The target is an RNA polymerase protein from Bacilli, and the sequence used here may represent a single domain. The site is largely helical, with hydrophobic and amide side chains alongside an acidic stretch near the C-terminus.

The target sequence is: MKIAFKELRKTPFEVKASVKNLKKTYKIQLKLANLQEMFSEDVSDKVDQEVEKTEEEQLKEEIAKNQRNITKTEKAMEGLDSVTEYVVDMLKLKESEADKLEELSQEEVMAIAQRLNMRLMGMTEAEIEETLAESDDDEGLE

The binder is a nanobody of 114 residues, which starts as: QVQLVESGGGLVQAEGSLRLSCLVSGDIFMFLAMGWYRQAPGKQREFVARIFSFGLINYADSVRGRFTISKDNSKKTLYLQMGSLQPEDTAVYYCRLKTRDTYWGQGTQVTVSS

Backbone model:
Amino acid sequence: MKIAFKELRKTPFEVKASVKNLKKTYKIQLKLANLQEMFSEDVSDKVDQEVEKTEEEQLKEEIAKNQRNITKTEKAMEGLDSVTEYVVDMLKLKESEADKLEELSQEEVMAIAQRLNMRLMGMTEAEIEETLAESDDDEGLE
Amino acid sequence: QVQLVESGGGLVQAEGSLRLSCLVSGDIFMFLAMGWYRQAPGKQREFVARIFSFGLINYADSVRGRFTISKDNSKKTLYLQMGSLQPEDTAVYYCRLKTRDTYWGQGTQVTVSS
Repeated sequence: MKIAFKELRKTPFEVKASVKNLKKTYKIQLKLANLQEMFSEDVSDKVDQEVEKTEEEQLKEEIAKNQRNITKTEKAMEGLDSVTEYVVDMLKLKESEADKLEELSQEEVMAIAQRLNMRLMGMTEAEIEETLAESDDDEGLE
Repeated sequence: QVQLVESGGGLVQAEGSLRLSCLVSGDIFMFLAMGWYRQAPGKQREFVARIFSFGLINYADSVRGRFTISKDNSKKTLYLQMGSLQPEDTAVYYCRLKTRDTYWGQGTQVTVSS
């Protein structure tokens, strides 16, 4: 199939809706789901017991909290790197095109990956535009 | 086979908050989008919020800043955190899953009293 991303180059990309490419898309979605699970960690990790702890105990708790925040940031960066690599591989980007991708926002990179997923699952350009617009096509029509 | 079950609706006073849940039975790793829609009496069903498989989120203008959509993959649950509720938010709220097919839940009633 052909799919255009003007932010990367003027001509459309050729992407096969092959079993191989579909599997790559499944794998990145699974990886993101696992990383997101770590980000959605319950507040139960936070001890709401503020009872008379020593200064040493308070410091240890603050260090542990900071370590969890660092890990959370590292997993977010891993997710973005993984999606970036996925887009490079799926579109067979040249170095100059990959450089342009690296200058895009996170939202723009995720939008590229989302559109690839929709096209690989067999959606037409019209169905994609309809889906990406917030309005349901059957609702609000005059 | 996919089934969607909403919960968390109820009666709440204006300016109050509710959290809706949608439990998904089945594999949600292969979805395109999940979302919330609502239908007030005598009105058409309308879009509220949507999260795409790669994490992009859309909100209807009427709820932007007040509602937050989120997902917990380990619990197979989609959430809608509703804050600053107003009487015009009164509706049946439906969970929607978009794969190659479209699946709807049964709906949960939200009533906001003044």

Binding has not been measured, and every structure and outcome described here is a computational prediction. Numbering is sequential along each chain and follows no antibody scheme. Each variant is built on and compared with the best design so far, called the reference.

In the starting model, binder F54 in CDR2 lies among target I28, Q29, L32, V83, A113, Q114 and N117. CDR1 meets target Y26 and a patch of methionines, M118, M121 and M123.

The variant L32V+F52P+S53R ranks far lower than the starting design. It replaces binder L32, which covers the methionine patch, F52, which rests on target Q114, M118, T131 and L132, and S53, which hydrogen-bonds to target Q114 and N117. No reliable pose emerges, and this variant alone cannot apportion the loss.

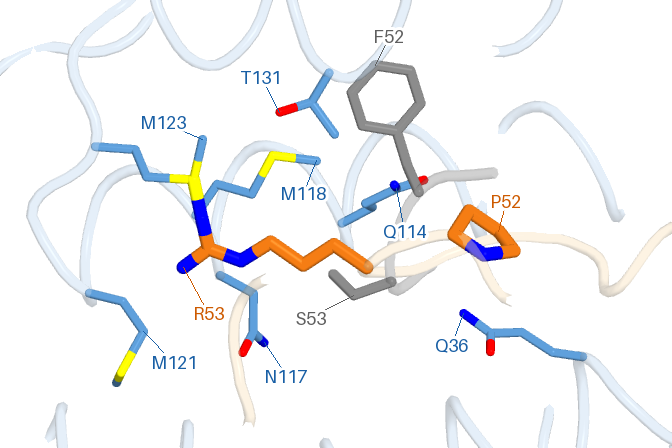
Binder edits S53R and F52P near target Q114, N117 and M118, with old side chains in gray, new ones in orange and target residues in blue. Throughout, dashed lines are the polar contacts of just the one model drawn; the text goes by what most predictions agree on, which may be fewer bonds.

With S53R alone, the modelled interaction also gets far weaker, and the binder again cannot be placed with confidence. This edit therefore suffices for a large loss. A long, charged arginine probably does not fit where serine sits against the amides of target Q114 and N117.

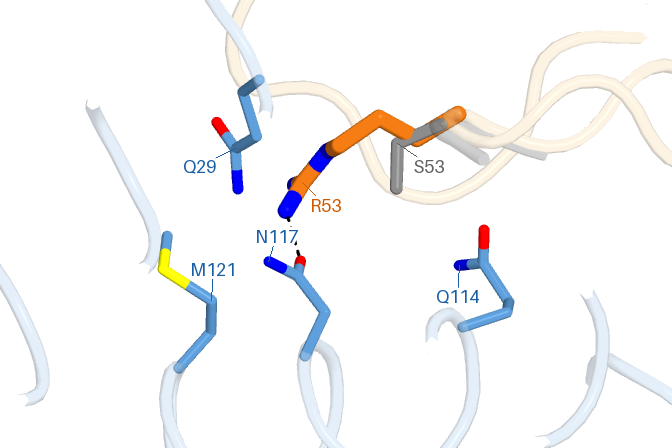
Binder edit S53R with target Q29, Q114, N117 and M121.

F29M+F52G+N58S ranks higher and becomes the reference. Binder position 29 has no steady contact before or after, G52 only grazes target Q114, and position 58 trades a faint contact with target L132 for one with E134. Binder R50 gains a hydrogen bond to the target L132 backbone and binder F54 reaches target M110, while S53 and F54 lose their hydrogen bonds to target Q114. Removing the ring at 52 may let CDR2 settle differently, although no edit is isolated.

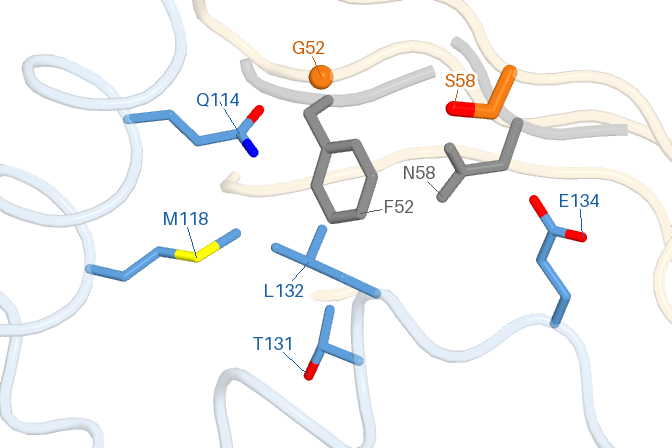
Binder edits F52G and N58S with target Q114, M118, L132 and E134.

L32T+G52Y+T99D weakens the modelled interaction. The smaller, more polar T32 keeps only M118 of the target's methionine patch, Y52 leans on target Q114, and D99 in CDR3 brushes target M121. The pose shifts, restoring the bonds between binder S53 and target Q114 but breaking those from binder R50 to the backbone of target L132 and A133. Poorer cover of the methionines is one plausible cost.

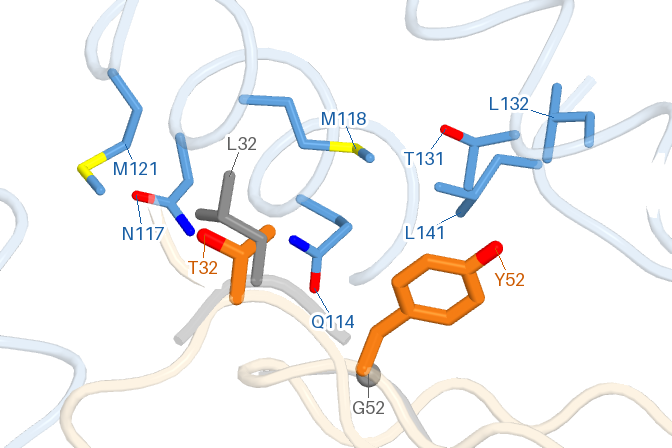
Binder edits L32T and G52Y with target Q114, M118 and M121.

L32I ranks lower than the reference. Isoleucine retains leucine's methionine contacts and adds a backbone hydrogen bond to target Q114. The binder moves, however, and while CDR1 gains contacts, CDR3 loses the salt bridge from R96 to target E130 and the packing of K98 on target M123. In this setting the losses appear to outweigh the gains.

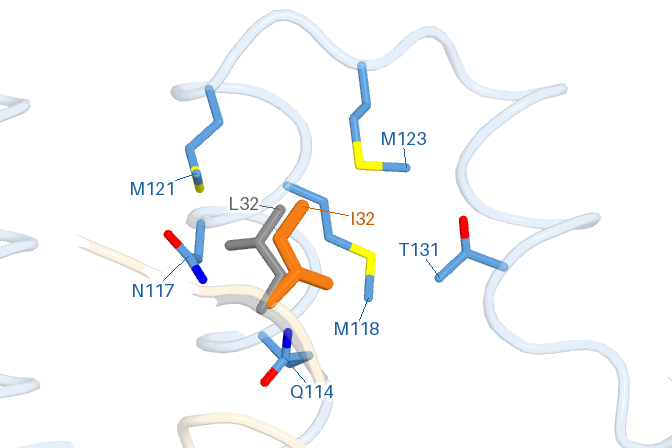
Binder edit L32I with target Q114, M118, M121 and M123.

For L32Y+G55L, the modelled interaction is far weaker. In the reference, binder L32 lies on the methionine patch and G55 in CDR2 skims target Q36, whereas the variant has no dependable pose. Both edits add bulk, so either could crowd the interface, and losing glycine could also strain the loop.

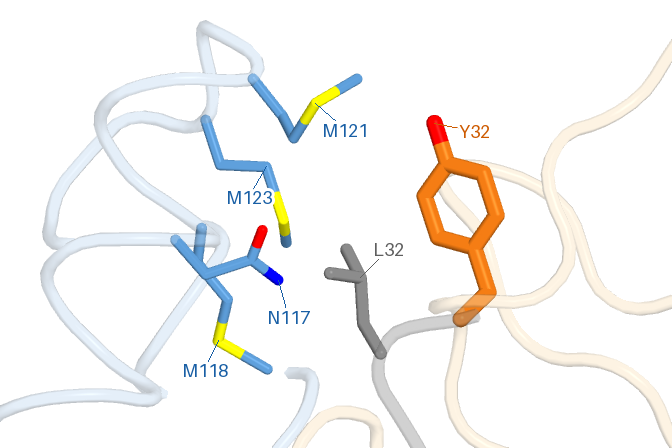
Binder edit L32Y with target N117, M118, M121 and M123.

M29F+M30L, in CDR1, ranks lower. The restored F29 makes a glancing contact with target Y26, and L30 keeps methionine's contact with that ring while adding target M121. These local changes do not explain the result, though the salt bridge from binder R96 to target E130 again disappears.

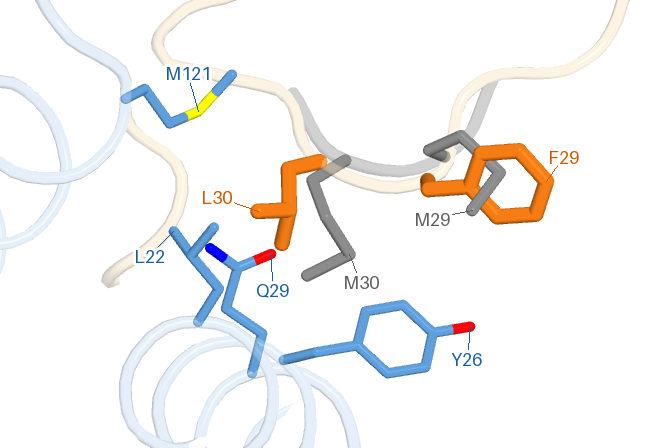
Binder edits M30L and M29F with target L22, Y26, Q29 and M121.

With R50L, the modelled interaction gets weaker. This CDR2 arginine hydrogen-bonds to the backbone of target T131, L132 and A133, whereas leucine preserves only the packing on L132. The position seems to need a side chain that donates hydrogen bonds, and a positive charge suits this acidic part of the target.

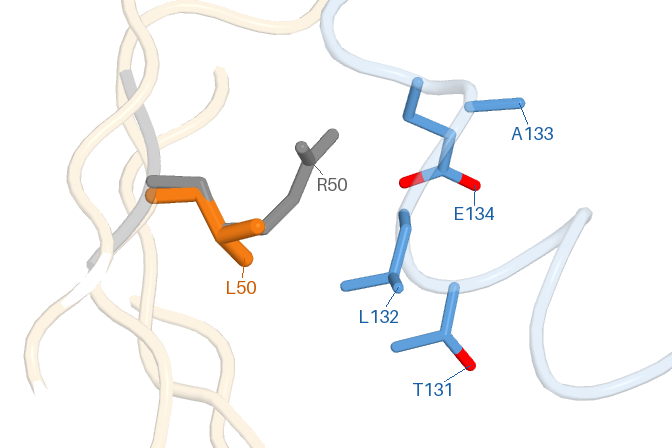
Binder edit R50L with target T131, L132, A133 and E134.

F31I+G52P ranks higher, and both edits are carried forward. Where binder F31 scarcely reached target Q29, the backbone of I31 hydrogen-bonds to target Q29 and N117. P52, like glycine, only grazes target Q114. In the shifted pose, binder L32 gains a backbone bond to target Q114, binder M30 moves from target Y26 to T25 and M121, and binder R50 loses its bond to target T131. Since these new bonds use the binder's main chain, the benefit may come from loop shape, to which either edit could contribute.

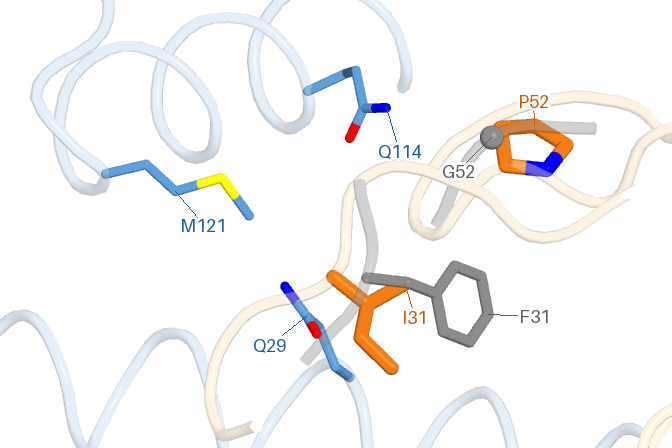
Binder edits F31I and G52P with target Q29, Q114 and M121.

L32I, made on this new reference, strengthens the modelled interaction and is kept. Isoleucine holds the methionine patch and the backbone bond to target Q114 but gives up packing on target N117, and binder M30 regains target Y26. Earlier, the same edit came with a shift in pose and ranked lower. Here the loops may already be arranged to accept a β-branched side chain.

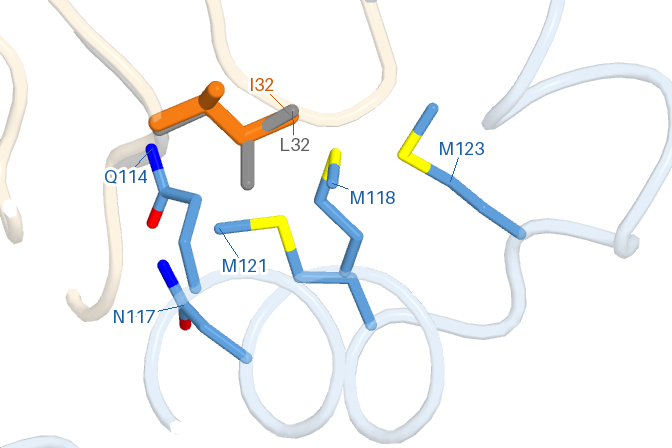
Binder edit L32I with target Q114, N117, M118, M121 and M123.

F54Q+S58Y ranks far lower. In the reference, binder F54 is surrounded by target residues including I28, L32, V83 and M110, and binder S58 hydrogen-bonds to target E139. The variant yields no trustworthy pose. Polar glutamine is probably a poor match for that largely hydrophobic pocket, but the bulky tyrosine may share responsibility.

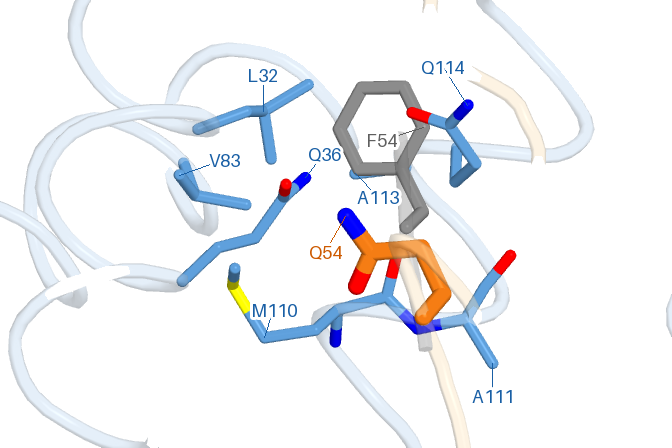
Binder edit F54Q with target L32, V83, M110 and A113.

F54W makes the modelled interaction much weaker. Tryptophan still meets target I28, Q29, L32, A113, Q114 and N117, but loses V83 and M110. The pose changes, drawing binder M29 and M30 away from target Y26. The larger ring apparently cannot seat as phenylalanine does, which suggests that the pocket selects for size and shape.

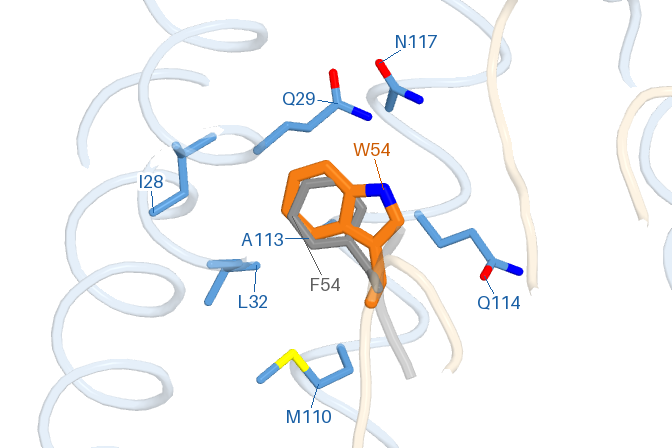
Binder edit F54W with target I28, L32, M110 and A113.

The variant I32F+F54R ranks far below the reference. It alters the binder's contacts with both the methionine patch and the pocket, and no pose is predicted with confidence. Burying arginine among hydrophobic residues is likely to be costly, although its effect cannot be separated from that of the ring at 32.

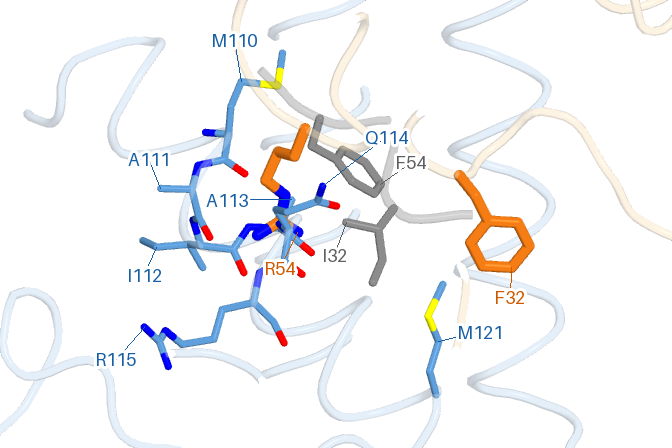
Binder edits F54R and I32F, laid onto the reference pose, with target M110, A113, Q114 and M121.

L56E leaves the modelled interaction essentially unchanged, so the reference stands. Leucine at this CDR2 position rests against target E107, while glutamate has no lasting contact, perhaps turning away from the like charge. The leucine contact seems to contribute little.

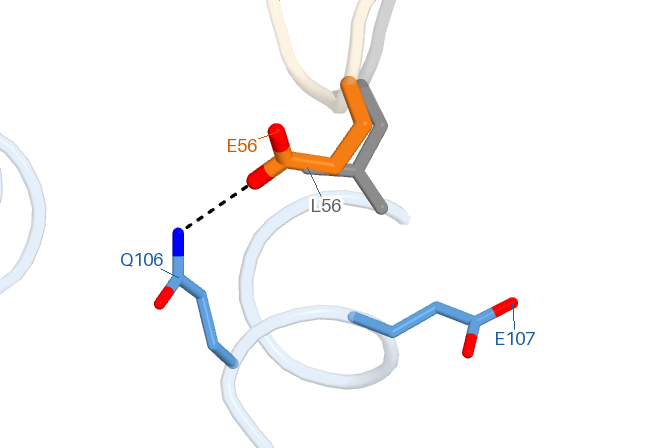
Binder edit L56E with target Q106 and E107.

L56Y+R96H ranks about level with the reference and is not adopted. Y56 exchanges target E107 for a hydrogen bond to Q106 and packing on Q106 and M110. In CDR3, H96 loses arginine's salt bridge, which in this reference is with target E134, while binder K98 gains target T131. The changes may cancel, or each may matter little.

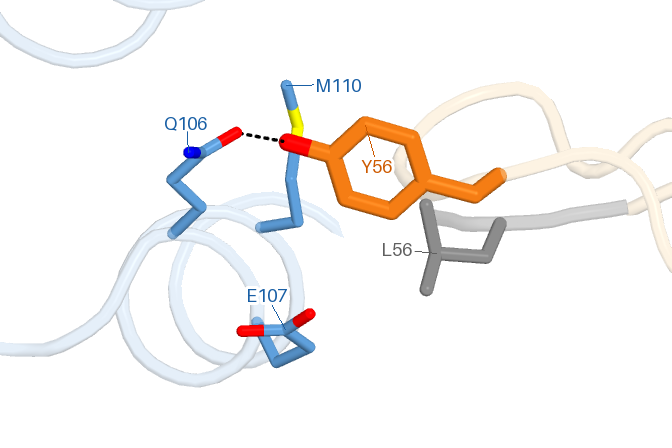
Binder edit L56Y with target Q106, E107 and M110.

The best design overall carries F29M+F31I+L32I+F52P+N58S. It ranks far higher than the start, and its interface is confidently predicted.

Its sequence is: QVQLVESGGGLVQAEGSLRLSCLVSGDIMMIIAMGWYRQAPGKQREFVARIPSFGLISYADSVRGRFTISKDNSKKTLYLQMGSLQPEDTAVYYCRLKTRDTYWGQGTQVTVSS

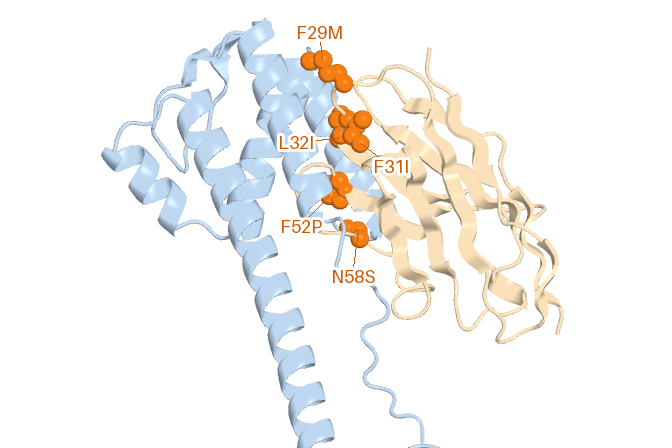
The final complex, with the target in pale blue, the binder in pale orange and side chains that differ from the start as orange spheres.

Against this target, the predictions favor phenylalanine at binder position 54, filling the pocket lined by target I28, L32, V83, M110 and A113. They also favor an aliphatic side chain at binder 32 over target M118, M121 and M123, with isoleucine preferred to leucine once I31 and P52 are present. In that arrangement the CDR1 backbone hydrogen-bonds to target Q29, Q114 and N117, and binder M30 lies against target L22, T25 and Y26.

The acidic stretch is best met in these models by basic and hydrogen-bonding side chains. In the final design, binder R50 forms salt bridges with target D138 and E139, and binder S58 hydrogen-bonds to E139. Binder R96 and R100 pair with target E134 and E127 respectively, though among these residues only R50 is supported by an isolated edit, made in an earlier pose. Binder position 56 tolerates varied side chains. The predictions disfavor arginine at 53, leucine at 50 and tryptophan at 54, and, on the less direct evidence of combined edits, polar or charged residues at 54 and aromatic rings at 32.